# Mutating a minibinder against bacterial acylphosphatase

The target was a bacterial acylphosphatase: MPSDCKGCMAMIRKHIYYKGRVQGVGFRYTALRTARNFEVAGYVQNQMDGSVELVVEGESPQVEEFLADLAGAMGRYIRQVQEGEEPYTGEFIGFDVK

The starting design was a 93-residue minibinder: NNLLRRRQRETLLEVAEGLKEIEDKYKSPKTEKAVEKMKSLREKIKSGTMPVDKQIEALIEAENEANKIKHKEIAKELDKPFLILVKVYKEQQ

Folding the sequences together gives this model.
């Protein structure tokens, strides 16, 4: 069961690059559909080097559960994840595909 | 509302026109499978019977065929219609 956690109200921002066979397999569309299940905002975008960039903001549990669900759905295509955390900005209204 | 739906229909027909242009530009024996996926999708868009989420899935199939033969130009050109279809999909949610 979830514990009471003062950090659960923390707004975080993750900046992630997914590497592997991640383009042309519905990754961006899956991210969009997955994001609808969580209170998160940001974007997902194909990169010229073949990777997929994802930026996501929200309350820490929402962001972490979104990322876990996305990894579960697309994990067979992902070979490497380069994940960084950045200061929360609040600049996004919803989750977009770019 | 009916105005929104009509604009979306016009947008989808423009996607079909764009797919035709991509088909014509890149048609070859090597690209046959990708082109046939685009043609099948274009015909279904014009018929008006395929939901946009299924159109997106079909477009992804065409992109996958282009990737199988490492045809980067088709895959790149399919990104614009993909983003348009996703925008229509989001409007309908």
């Amino acid at each position: 069961m979830p514990s009471d956690c003062k950090g659960c109200m923390a707004m975080i921002r993750k900046h992630i690059y997914y590497k592997g066979r991640v383009q042309g397999v519905g990754f961006r569309y899956t991210a969009l559909r997955t994001a609808r299940n969580f209170e998160v905002a940001g974007y997902v975008q194909n990169q010229m080097d073949g990777s997929v960039e994802l930026v996501v903001e929200g309350e820490s549990p929402q962001v972490e559960e979104f990322l876990a669900d996305l990894a579960g759905a697309m994990g067979r295509y992902i070979r490497q994840v380069q994940e960084g955390e950045e200061p929360y900005t609040g600049e996004f209204i919803g989750f977009d595909v770019k | 509302n009916n105005l929104l739906r009509r604009r979306q229909r016009e947008t989808l027909l423009e996607v079909a026109e764009g797919l035709k242009e991509i088909e014509d530009k890149y048609k070859s024996p090597k690209t046959e499978k990708a082109v046939e996926k685009m043609k099948s999708l274009r015909e279904k868009i014009k018929s008006g019977t395929m939901p946009v989420d299924k159109q997106i899935e079909a477009l992804i199939e065409a992109e996958n065929e282009a990737n199988k033969i490492k045809h980067k130009e088709i895959a790149k050109e399919l990104d614009k219609p993909f983003l348009i279809l996703v925008k229509v999909y989001k409007e309908q949610q």

The site on the target ran from a loop carrying G24, V25 and G26, along a helix presenting R28, Y29, L32, R33 and R36, to the C-terminal residues F95 to K98. The binder's third helix laid I56, I60 and E63 against the loop and Y29, while its fourth helix and tail covered the target's helix and C-terminal stretch. All structures and binding effects here were computed, and however plausible, none was measured.

## 1. N to S at position 64

This mutant was predicted to bind about as well as the start, which remained the working design. The binder's N64, on helix 3, had only grazed target G24. The serine lay against target R36, but in a different overall pose that brought no advantage.

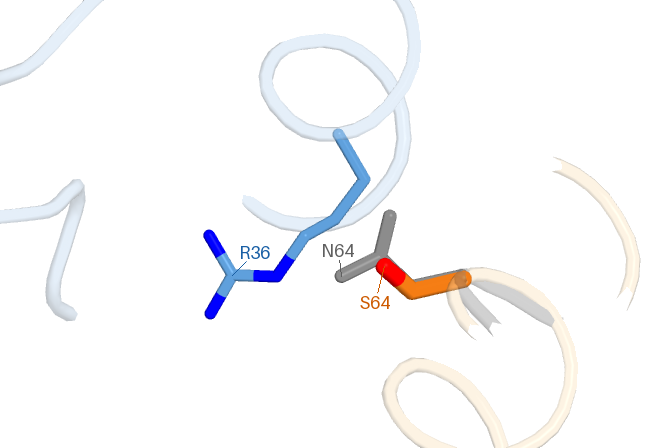
N to S at position 64 near target R36, with the old binder laid onto the new pose, the old side chain gray, the new one orange and the target's residues blue. Throughout, dashed lines are the polar contacts of just the one model drawn; some don't hold up in repeat predictions, and the text doesn't count them.

## 2. P to L at position 81

The predicted effect was large and positive, and the mutation was carried forward. Neither side chain made steady contact with the target, but elsewhere binder I60 gained packing against target V25, and binder N64 a hydrogen bond to target R21. Proline disrupts helical hydrogen bonding, so removing it from helix 4 may have let the binder seat better.

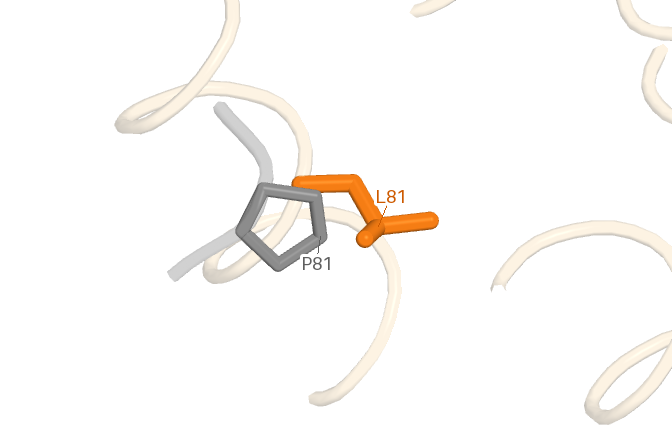
P to L at position 81, with no target residue near enough to be drawn.

## 3. E to F at position 63

With phenylalanine here, the design was predicted to bind far worse. The binder's E63 had rested against target G24, and the mutant could not be placed reliably. A rigid ring may fit poorly against that loop.

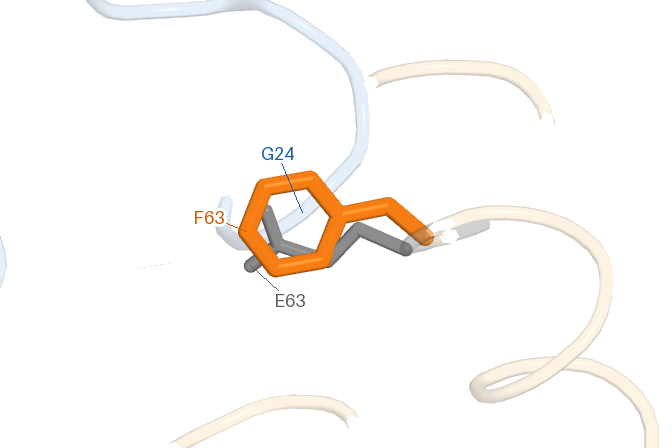
E to F at position 63 beside target G24, overlaid on the earlier pose.

## 4. I to N at position 60

This mutation had a strongly negative predicted effect. From helix 3, binder I60 had packed against target V25, G26 and Y29, whereas asparagine only brushed G24, G26 and Y29. A polar amide was probably a poor substitute for hydrocarbon on this patch.

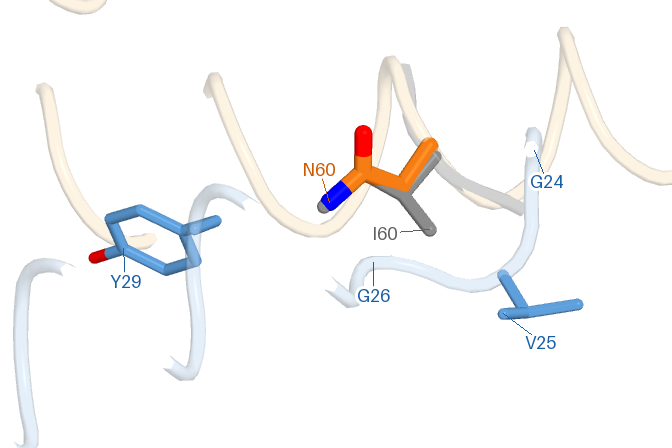
I to N at position 60, with target G24, V25, G26 and Y29.

## 5. Q to D at position 93

Predicted binding was essentially unchanged, so glutamine stayed. The binder's last residue lay against target R36 either way, and its hydrogen bond became a salt bridge. At a presumably mobile chain end, a charge pair may be worth little more than a neutral bond.

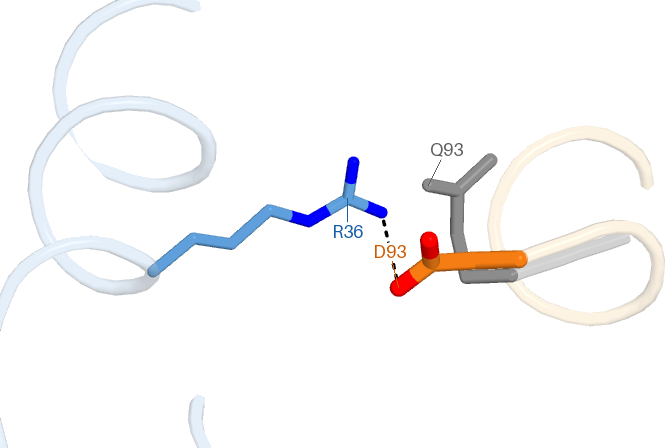
Q to D at position 93, next to target R36.

## 6. I to K at position 56

The lysine mutant was predicted to bind much worse than the working design. Binder I56, on helix 3, had leaned on target Y29, and no dependable pose emerged after the change. The likely costs were lost hydrophobic packing and a positive charge brought toward an arginine-rich helix.

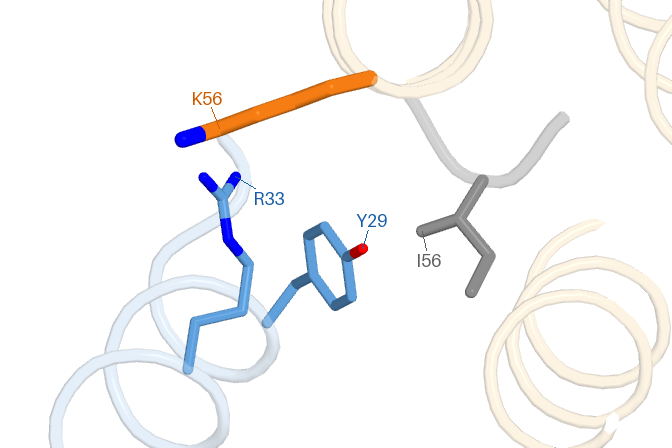
I to K at position 56, overlaid on the earlier pose with target Y29 and R33.

## 7. I to A at position 60

Alanine made predicted binding far worse. The isoleucine's contacts with target V25, G26 and Y29 gave way to a glancing touch on G24. Being nonpolar was evidently not enough without the bulk to reach the surface.

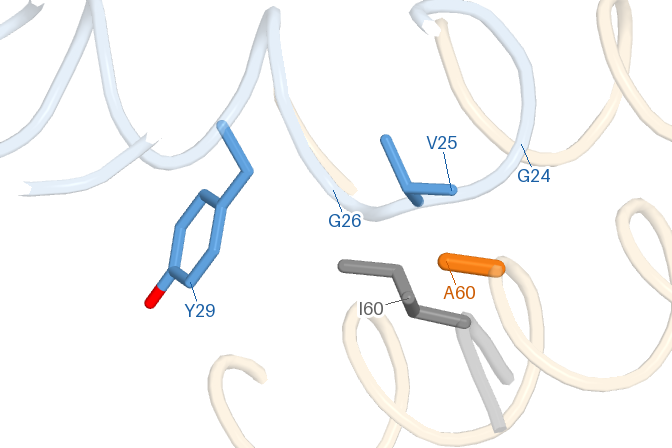
I to A at position 60, facing target G24, V25, G26 and Y29.

## 8. Y to D at position 89

The predicted effect was negative. On helix 4, binder Y89 had covered target Y29 and L32 and hydrogen-bonded to R36. Aspartate formed a salt bridge with that arginine but gave up the packing, and the bond from binder N64 to target R21 also went. The charge pair apparently could not repay those losses.

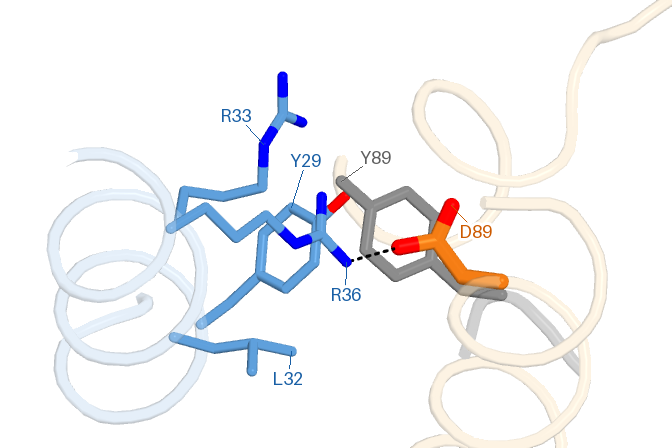
Y to D at position 89, with target Y29, L32, R33 and R36.

## 9. D to W at position 53

This mutant was predicted to bind worse. The binder's D53, on helix 3, had only skimmed target Y29, and tryptophan did no more. Binder L83 even picked up packing against target V97, so the contacts did not explain the decline.

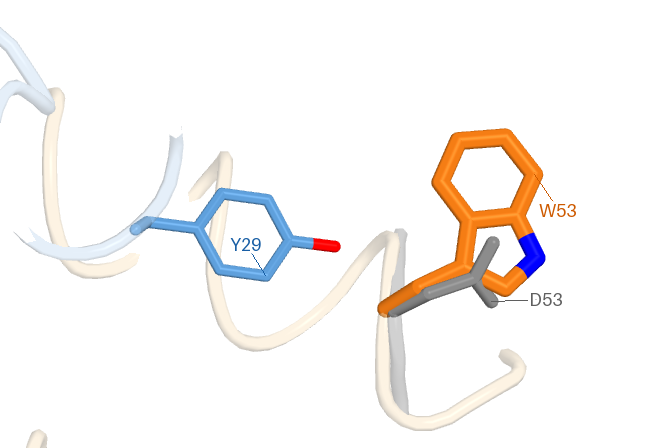
D to W at position 53, near target Y29.

## 10. L to D at position 83

Here the predicted effect was large and negative. Binder L83, on helix 4, had lain against target K98, and the mutant had no reliable pose. Although aspartate can pair with lysine, the leucine probably supplied nonpolar contact that a short carboxylate could not.

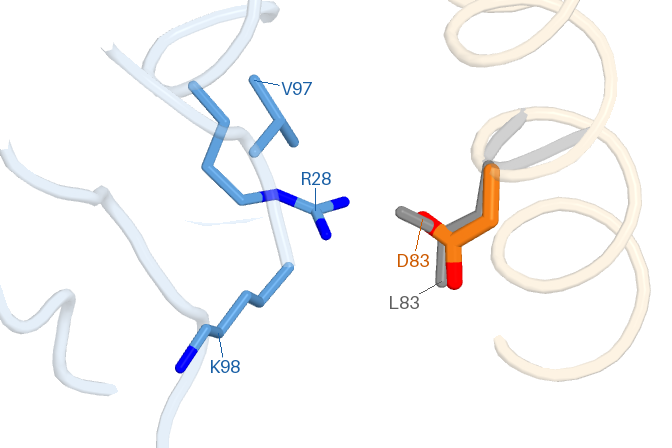
L to D at position 83, overlaid on the earlier pose with target R28, V97 and K98.

## 11. D to E at position 79

Lengthening this acid gave a design predicted to bind worse. Both side chains formed a salt bridge from helix 4 to target R28, but binder L83 lost its packing against target K98. Accommodating the extra methylene may have nudged the helix.

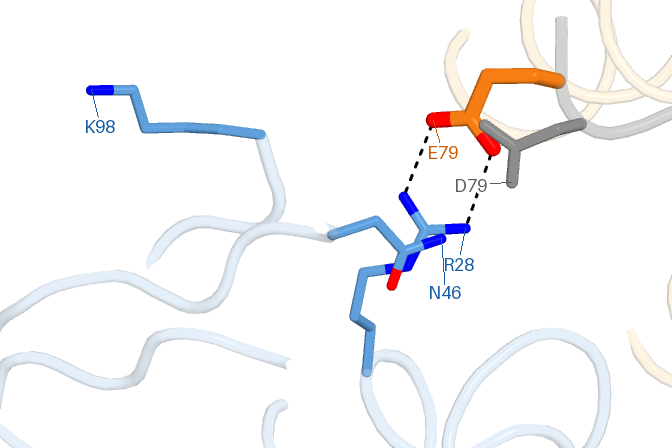
D to E at position 79, with target R28, N46 and K98.

## 12. I to W at position 60

The tryptophan mutant was predicted to bind far worse. It kept contact with target G26 and Y29 but not V25, and binder K90 lost its hydrogen bond to the backbone of target F95. Taken with asparagine and alanine, this suggested a space suited to a medium-sized hydrophobic residue.

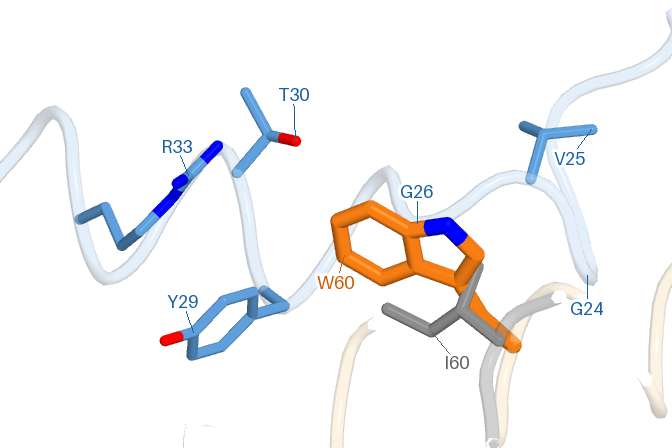
I to W at position 60, among target G24, V25, G26, Y29, T30 and R33.

## 13. F to Y at position 82

Adding a hydroxyl had a strongly negative predicted effect. The ring, on binder helix 4, still sat against target R28 and Y29, and it gained a hydrogen bond to the Y29 backbone. The contacts offered no explanation, though burying a hydroxyl can cost more than one bond returns.

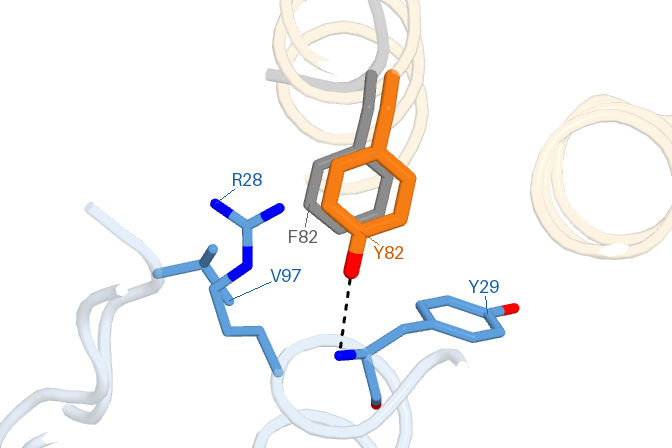
F to Y at position 82, with target R28, Y29 and V97.

## 14. D to I at position 53

Predicted binding became much worse. Isoleucine packed against target Y29, which the aspartate had scarcely reached, so closer contact was no guide to the outcome.

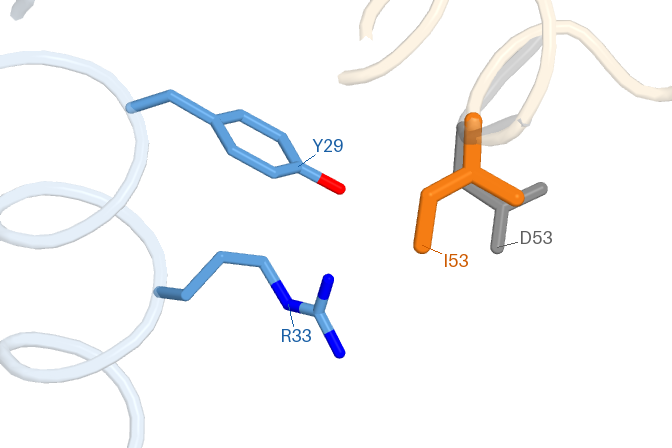
D to I at position 53, near target Y29 and R33.

## 15. D to F at position 53

This mutant, too, was predicted to bind far worse. Phenylalanine, like aspartate, only grazed target Y29. All three hydrophobic replacements removed a negative charge, which may have complemented the target's arginines at a distance, although no direct contact showed this.

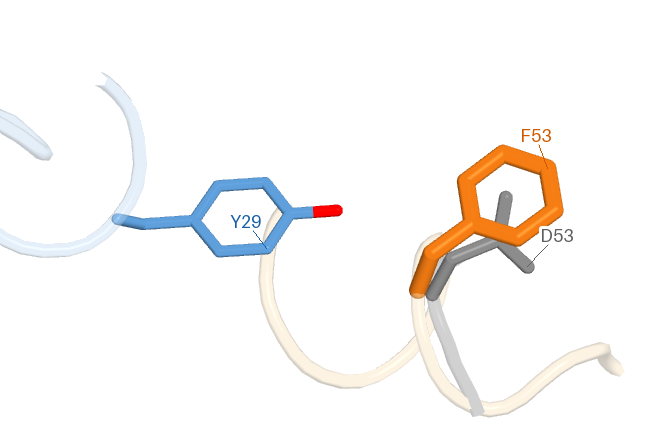
D to F at position 53, beside target Y29.

## 16. I to V at position 56

The predicted effect was positive, and this mutant became the working design. Valine packed against target Y29 just as isoleucine had, so the contacts left the gain unexplained. Unlike lysine, it kept a branched hydrophobic surface, and being one carbon smaller may have eased the fit.

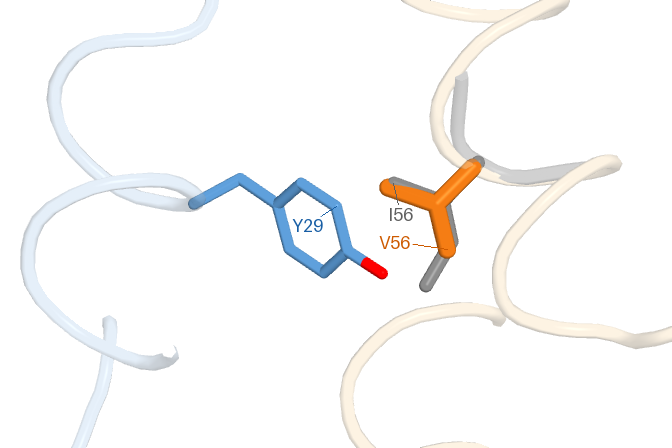
I to V at position 56, against target Y29.

## The final design

The best design combined P to L at position 81 with I to V at position 56. Its interface was modelled with confidence, and it was predicted to bind far better than the start.

Its sequence was: NNLLRRRQRETLLEVAEGLKEIEDKYKSPKTEKAVEKMKSLREKIKSGTMPVDKQVEALIEAENEANKIKHKEIAKELDKLFLILVKVYKEQQ

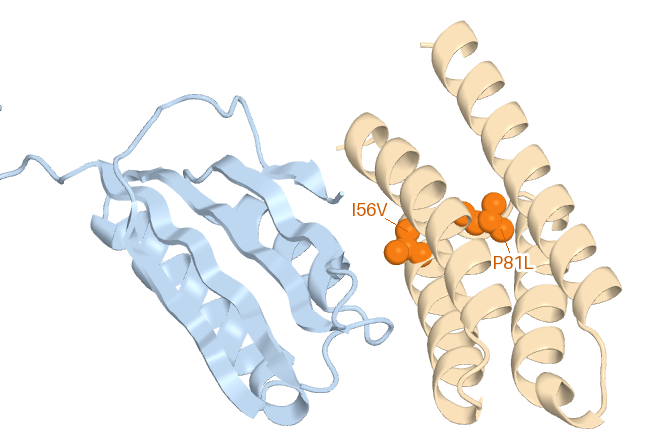
The whole final complex, with the target pale blue, the binder pale orange and the changed side chains, V56 and L81, as orange spheres.

## What this target wants from a binder

The predictions favored hydrophobic packing around target Y29, supplied by binder positions 56, 60, 82 and 89. Among the residues tried, that meant valine at 56, isoleucine at 60 reaching the target's V25 and G26, phenylalanine at 82 and tyrosine at 89. Binder L83 and V86 extended the packing to target K98 and V97, and leucine was much preferred to proline at 81, despite making no steady contact.

Polar contacts flanked this core. Binder D79 paired with target R28, where the shorter acid was favored, and glutamine or aspartate at 93 served about equally against target R36. Binder K90 engaged target L32, F95 and D96, although, like V86, it was never varied.

The predictions argued against lysine at 56, aspartate at 83 or 89, a small, polar or oversized residue at 60, a hydroxyl on the ring at 82, and hydrophobic replacements for the binder's acids at 53 and 63.